# Reading a nanobody interface on a PemK-like toxin

The starting design is a 114-residue nanobody (VHH) modelled against a PemK-like, MazF-like toxin from a type II toxin-antitoxin system of Salimicrobium. All structures and binding effects described here are computed, not measured.

Target sequence: MQVGHLYELLFPYEEKQGGSRRPVFILAVNTEQHNALGLKITHSGPTYNHPYRYRVQDWSHANLDEGSHIQYDRYKRYDNQTLRSRGVLSERDYREIARLFTRYHLL

Starting nanobody: DVQLQESGGGLVQAGGSLRLSCAASGSVDRFTVMGWWRQAPGKEREFVARILDGRDTALADSVKGRFTISIDSAENTLALQMNRLKPEDTAVYYCFAFYKRFYWGQGTQVTVSS

Backbone model:
């Protein structure tokens, strides 16, 4: 799996067991432990109860629909796998989501 | 591959000052965030300060008003100015950076004697 790319992966539900297969954005990789840090893609924008969603600006470049959002308050670690990429974020979208993620989780 | 190397640690009396530096292989401007964490003996690593995109700073409450984080573009380093040091500031201080991967330095010891 490559940083900045999107893959179809299982992402856990927040309040119940299990998960759904959905687009997952790879924010970072750990080459020593062979894992990747993934954030889910959703069409639900920020709301009072779910405020931590970033609207992808260059959605067409990333092979996403307009209104695609990345949820950055939750993440999952994935064992590194050989999967087909379904898209890649633009550099400006990557930098902004990386900034929001680190701001949320590192203070 | 990025390497981070801290320097500037040492022994200082309470009320004193130290300036930590973190050198990076390559440009410090490429990182989304750089920062400092510390770990005292028998404790978990704790956040000290970070700087986003070279300008947006945040500091832990325990060090606000005493510590300052900055980028030194001329030297291509991250700096932590530590003033009015207290014995509670005694720890190993780690430089941290993020862009696509998390990078950590090896740490530099800061010891504040009363």
């Amino acid at each position: 799996m490559q940083v900045g790319h999107l893959y179809e992966l299982l992402f856990p539900y927040e309040e119940k067991q299990g998960g759904s297969r959905r687009p997952v954005f790879i924010l970072a990789v750990n080459t020593e432990q062979h894992n990747a840090l993934g954030l889910k893609i959703t069409h639900s924008g920020p709301t009072y109860n779910h405020p931590y969603r970033y609207r992808v600006q260059d959605w067409s470049h990333a092979n996403l629909d307009e209104g695609s959002h990345i949820q950055y308050d939750r993440y999952k670690r994935y064992d590194n796998q050989t999967l087909r990429s379904r898209g890649v974020l633009s550099e400006r979208d990557y930098r902004e989501i990386a900034r929001l993620f680190t701001r949320y989780h590192l203070l | 591959d990025v390497q981070l190397q801290e320097s500037g640690g040492g022994l200082v009396q309470a009320g004193g000052s130290l300036r930590l530096s973190c050198a990076a292989s390559g440009s410090v401007d490429r990182f989304t965030v750089m920062g400092w964490w510390r770990q005292a003996p028998g404790k978990e690593r704790e956040f000290v300060a970070r700087i986003l995109d070279g300008r947006d700073t945040a500091l832990a409450d325990s060090v606000k008003g005493r510590f300052t984080i900055s980028i030194d573009s001329a030297e291509n380093t991250l700096a932590l100015q530590m003033n009015r040091l207290k014995p509670e500031d005694t720890a190993v201080y780690y430089c941290f950076a993020f862009y696509k991967r998390f990078y950590w330095g090896q740490g530099t010891q800061v010891t504040v004697s009363s």

Residues are numbered sequentially along each chain, without an antibody numbering scheme. The nanobody sits across a target helix that includes Glu91 through Arg103. Its CDR1 lies over the middle of that helix, and CDR2 faces the target's Arg95 and Arg103. CDR3 touches both the helix and a strand carrying the target's Leu27, Ala28 and Val29, while the binder's Phe96 and Phe47 rest on the target's Leu106 and Leu107, respectively.

Each candidate adds one mutation to the parent, meaning the best design so far.

## 1. D56E

The binder's Asp56, in CDR2, forms a salt bridge with the target's Arg103. How should D56E rank against the parent in predicted binding?

It ranks higher. Glu56 keeps the salt bridge, and the binder's Asp53 gains packing against the target's Arg99. The extra methylene probably lets the acid meet Arg103 more comfortably. D56E is carried forward.

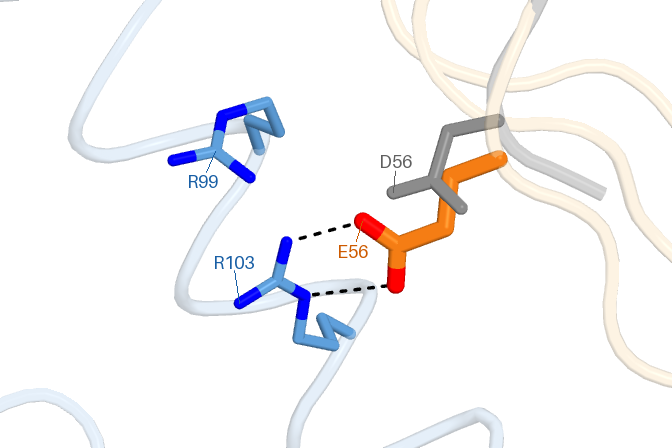
D56E beside the target's Arg99 and Arg103, with the old side chain in gray, the new one in orange and target residues in blue. Here and below, any dashes link polar atoms that lie close in one sampled model; the text counts only contacts that most of the models share.

## 2. Y99R

In CDR3, the binder's Tyr99 hydrogen-bonds to the target's Glu91 and lies against Tyr94 and Arg95. True or false: Y99R and the parent are predicted to bind about equally?

False; predicted binding is far worse, and the candidate finds no reliable placement. Arginine could in principle pair with Glu91, but it gives up the aromatic ring and brings positive charge toward Arg95, which may outweigh that opportunity.

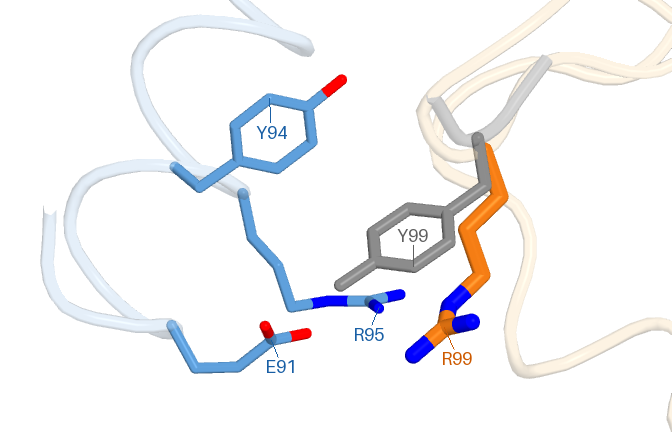
Y99R laid onto the parent's pose, with the target's Glu91, Tyr94 and Arg95.

## 3. F98M

The binder's Phe98, also in CDR3, nestles against the target's Leu27, Ala28 and Thr102. Is F98M expected to strengthen binding?

No, it is expected to weaken it greatly, and the model cannot settle on a binding arrangement. Methionine is hydrophobic but flexible, so this spot between strand and helix seems to need the rigid, flat ring.

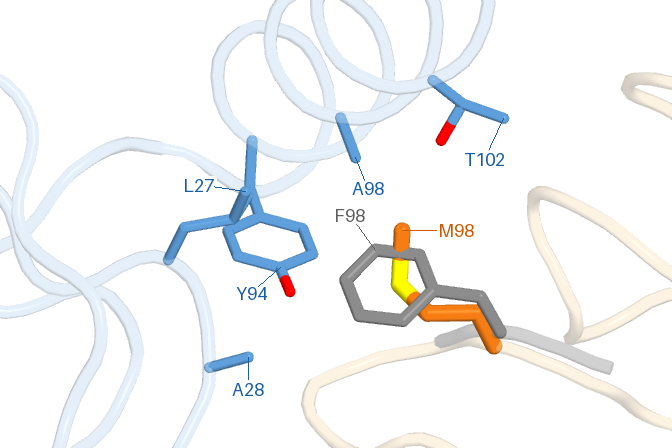
F98M with the target's Leu27, Ala28, Tyr94, Ala98 and Thr102.

## 4. Y99L

The binder's Tyr99 offers a hydroxyl to the target's Glu91 and a ring to Tyr94 and Arg95. Is Y99L bad news for predicted binding?

Yes, it suffers badly, and no dependable pose emerges. Leucine has neither the ring nor the hydroxyl, suggesting that hydrophobic character alone is insufficient here.

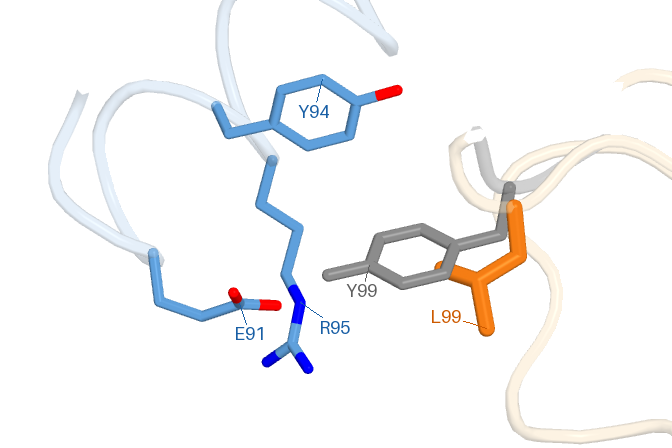
Y99L with the target's Glu91, Tyr94 and Arg95.

## 5. R30S

The binder's Arg30, in CDR1, hydrogen-bonds through its backbone to the target's Arg95. Would R30S be predicted to bind better or worse than the parent?

Better. Ser30 makes the same backbone bond, so the contacts do not explain the gain. Removing a positive charge near an arginine-rich helix plausibly eases repulsion. R30S joins D56E in the parent.

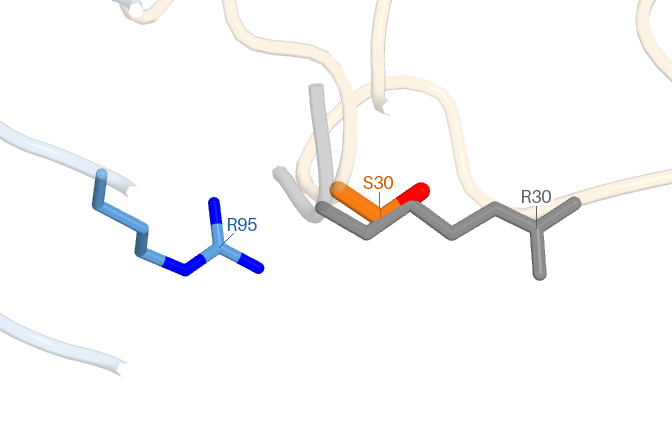
R30S beside the target's Arg95.

## 6. T32S

The binder's Thr32, in CDR1, sits against the target's Ala98 and Arg99. Where should T32S rank relative to the parent in predicted binding?

Below it. Ser32 only grazes the target's Arg95, Ala98, Arg99 and Thr102. Serine keeps the hydroxyl but lacks threonine's methyl group, which probably supplies the snug fit against the helix.

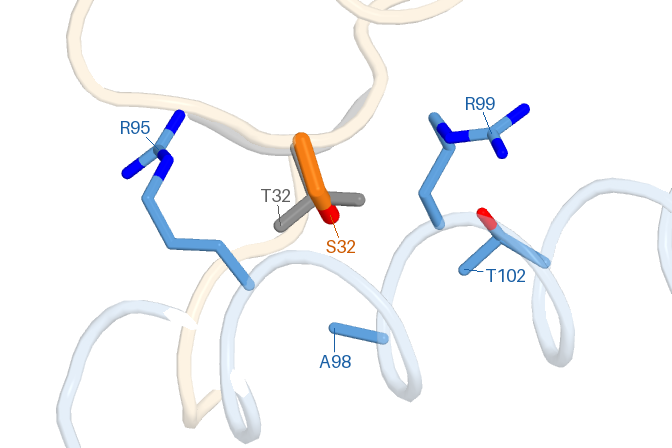
T32S with the target's Arg95, Ala98, Arg99 and Thr102.

## 7. F102L

The binder's Phe102, in CDR3, just brushes the target's Leu37. True or false: F102L leaves predicted binding about the same?

False; it is predicted to bind worse. Leu102 makes no lasting target contact. The binder's Leu52 gains packing on the target's Thr102, while Phe98 loses its own. The Phe102 ring may therefore help position CDR3 despite making so little direct contact.

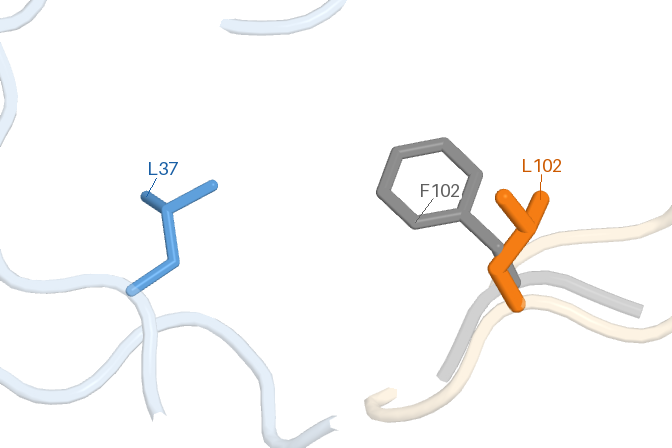
F102L near the target's Leu37.

## 8. D53W

In the current parent, CDR2's Asp53 forms a salt bridge with the target's Arg99. Does D53W strengthen predicted binding?

No, it becomes far weaker, with no trustworthy pose. Tryptophan removes the charge and adds a large ring system. Its bulk may be hard to accommodate beside the helix, though this mutation alone cannot separate the two effects.

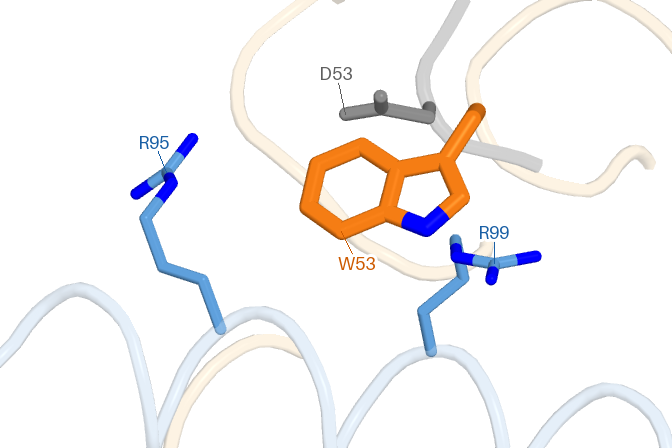
D53W with the target's Arg95 and Arg99.

## 9. E56S

The binder's Glu56 pairs with the target's Arg103 in a salt bridge. Does E56S spell trouble for predicted binding?

Yes, the predicted loss is large. Ser56 has no consistent contact with the target. Being polar is apparently not enough, as serine is both short and uncharged.

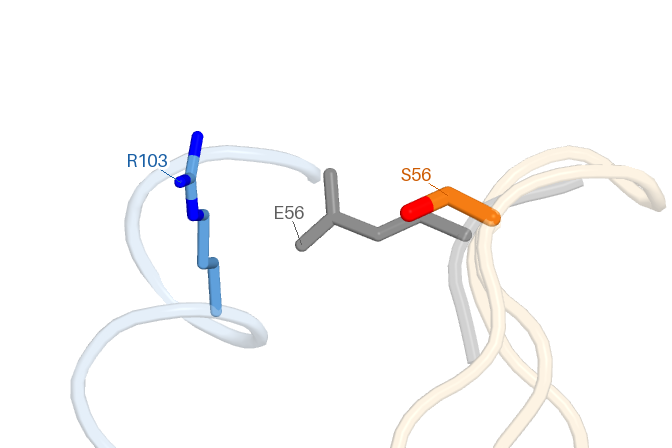
E56S beside the target's Arg103.

## 10. D53N

The binder's Asp53 makes a salt bridge to the target's Arg99. Would D53N, which swaps the acid for an amide, be expected to bind better or worse?

Neither; it comes out about the same, and the parent keeps Asp53. Asn53 packs against Arg99, and the binder's Glu56 gains packing on the target's Arg103. The charge at 53 thus looks dispensable, making size the likelier problem with tryptophan.

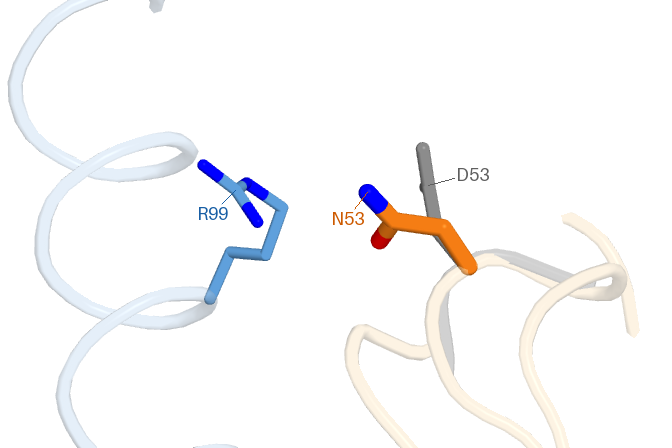
D53N beside the target's Arg99.

## 11. E56P

The binder's Glu56 extends from CDR2 to its salt bridge with the target's Arg103. How should E56P rank against the parent in predicted binding?

Far below it. Pro56 holds no stable target contact, and the binder's Leu52 also stops packing on Arg103. The missing acid is probably the main cost, as with serine, and proline's constrained backbone may disturb the loop too.

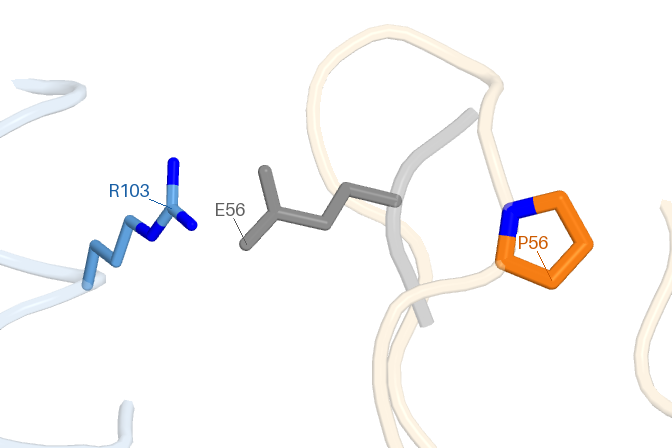
E56P beside the target's Arg103.

## 12. E56I

The binder's Glu56 sets a negative charge against the target's Arg103. True or false: E56I and the parent should bind about equally in the model?

False; modelled binding is far worse. Ile56 hardly reaches Arg103. The target's Leu106 also loses a backbone hydrogen bond from the binder's Arg50 and packing from Phe96. A hydrophobic side chain seems no substitute for the acid, which may steady this whole end of the interface.

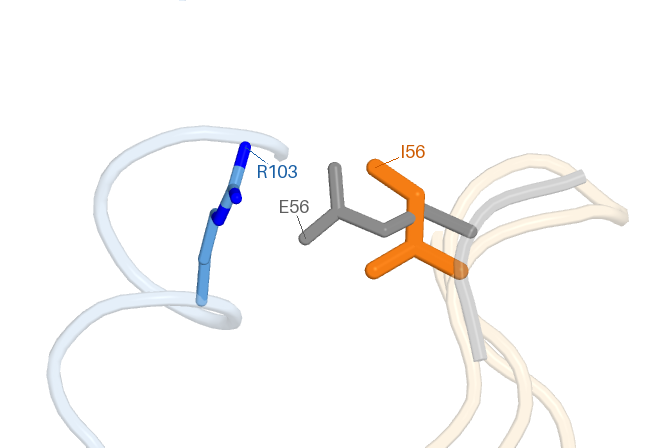
E56I beside the target's Arg103.

## 13. Y99W

The binder's Tyr99 rests on the target's Tyr94 and Arg95 while hydrogen-bonding to Glu91. Is Y99W predicted to strengthen binding?

No, predicted binding weakens, though less than with arginine or leucine. Trp99 still packs on Tyr94 and Arg95 but lacks the Glu91 bond, and the binder's Leu52 loses packing on the target's Arg99. An aromatic ring appears to do part of the job, with tyrosine's hydroxyl completing it.

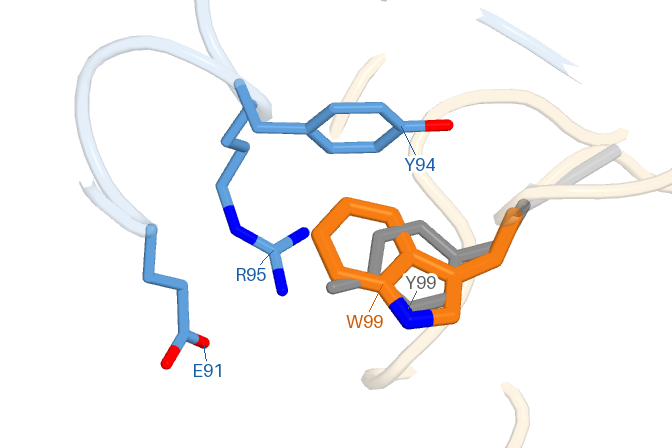
Y99W with the target's Glu91, Tyr94 and Arg95.

## 14. L52D

The binder's Leu52, in CDR2, leans on the target's Arg99 and Arg103. Is L52D bad news for predicted binding?

No, predicted binding rises. Asp52 forms a salt bridge with Arg103. The binder's Arg50 gains a hydrogen bond to that residue's backbone, and both Arg50 and Glu56 now pack against it. The added acid probably offsets the repulsion between Arg50 and Arg103, letting them sit together. L52D is carried forward with R30S and D56E.

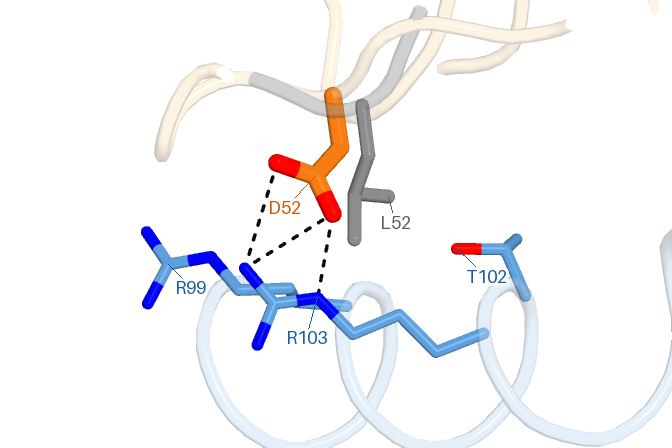
L52D with the target's Arg99, Thr102 and Arg103.

## 15. K100S

The binder's Lys100, in CDR3, lies against the target's Val3 and Tyr94, and its backbone hydrogen-bonds to Tyr94 and to the backbone of Val29. Would K100S be predicted to bind better or worse?

Much worse. Ser100 keeps the backbone bonds and the Val3 contact but no longer packs on Tyr94. The binder's Asp52 gains packing and a salt bridge with the target's Arg99, while Arg50 loses its bonds to the backbones of Arg103 and Leu106 and sits close to Arg103's like charge. Lysine's long chain may help keep the whole binder seated.

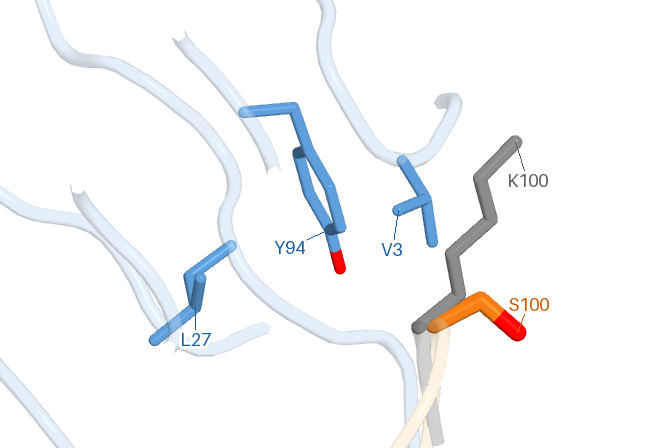
K100S with the target's Val3, Leu27 and Tyr94.

## 16. K100L

The binder's Lys100 combines packing on the target's Val3 and Tyr94 with backbone bonds to Val29 and Tyr94. Where should K100L rank in predicted binding?

Far below the parent. Leu100 preserves the packing and the Tyr94 bond but loses the bond to Val29. Perhaps only a long, unbranched chain can pack here while keeping the backbone aligned. Both replacements also remove a positive charge, whose role the contacts do not reveal.

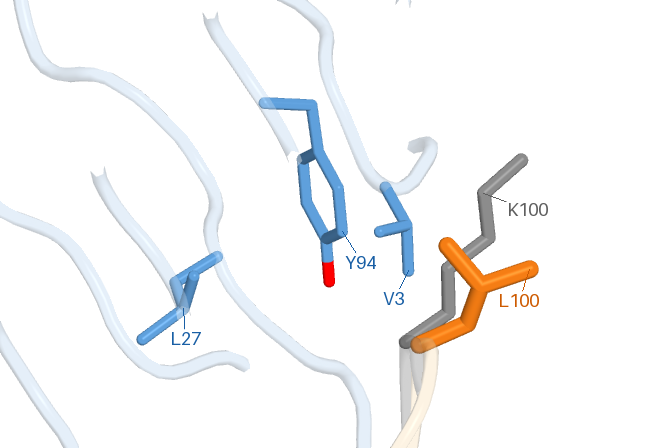
K100L with the target's Val3, Leu27 and Tyr94.

## 17. G54A

The binder's Gly54, in CDR2, makes only glancing contact with the target's Arg99 and Arg103. True or false: G54A and the parent are predicted to bind about equally?

False; the candidate is predicted to bind better. Ala54 packs against Arg99. Its methyl group probably fills a small gap and may also stiffen the loop. G54A becomes part of the parent.

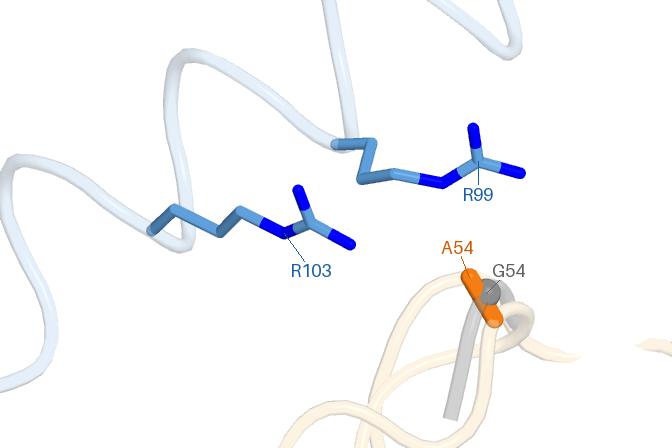
G54A with the target's Arg99 and Arg103.

## 18. Y99D

The binder's Tyr99 bonds to the target's Glu91 and covers Tyr94 and Arg95. Does Y99D strengthen binding in the model?

No, modelled binding falls sharply. Asp99 keeps no regular target contact, and the backbone bonds from the binder's Ser30 to Arg95 and from Lys100 to Tyr94 disappear. Like arginine and leucine, aspartate lacks the ring that seems necessary here, and it may also repel Glu91.

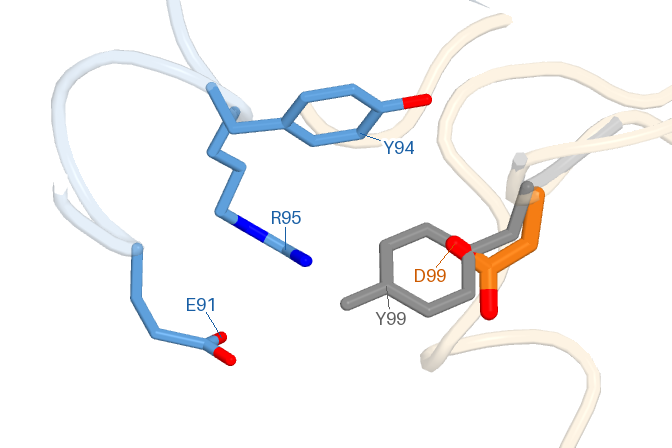
Y99D with the target's Glu91, Tyr94 and Arg95.

## The resulting design

The best design carries R30S, L52D, G54A and D56E. It is predicted to bind far better than the starting nanobody, and its interface is modelled with confidence.

Final nanobody: DVQLQESGGGLVQAGGSLRLSCAASGSVDSFTVMGWWRQAPGKEREFVARIDDARETALADSVKGRFTISIDSAENTLALQMNRLKPEDTAVYYCFAFYKRFYWGQGTQVTVSS

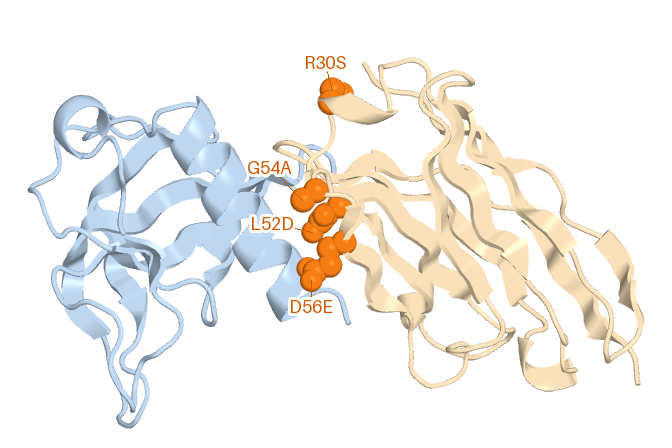
The final complex, with the target in pale blue, the binder in pale orange and side chains that differ from the start as orange spheres.

## What this target wants from a binder

The predictions favor acids around the target's Arg103: aspartate at binder position 52 and glutamate at 56, where serine, proline and isoleucine all cost heavily. Near the target's Arg99 they favor compact side chains, with threonine at 32, alanine at 54, and aspartate or asparagine at 53 rather than bulky tryptophan. At 30, where the contact runs through the backbone, serine is preferred to arginine.

In CDR3, the predictions favor keeping Phe98 against the target's Ala28 and Thr102, Tyr99 against Glu91, Tyr94 and Arg95, and Lys100 beside Val3, Val29 and Tyr94. The binder's Phe102 is worth keeping despite its faint contact. Every replacement tried in this loop lowers predicted binding, so even conservative swaps there are best avoided. The binder's Val33, Phe47, Arg50 and Phe96 complete the interface around the target's Leu106 and Leu107, but their preferences remain untested.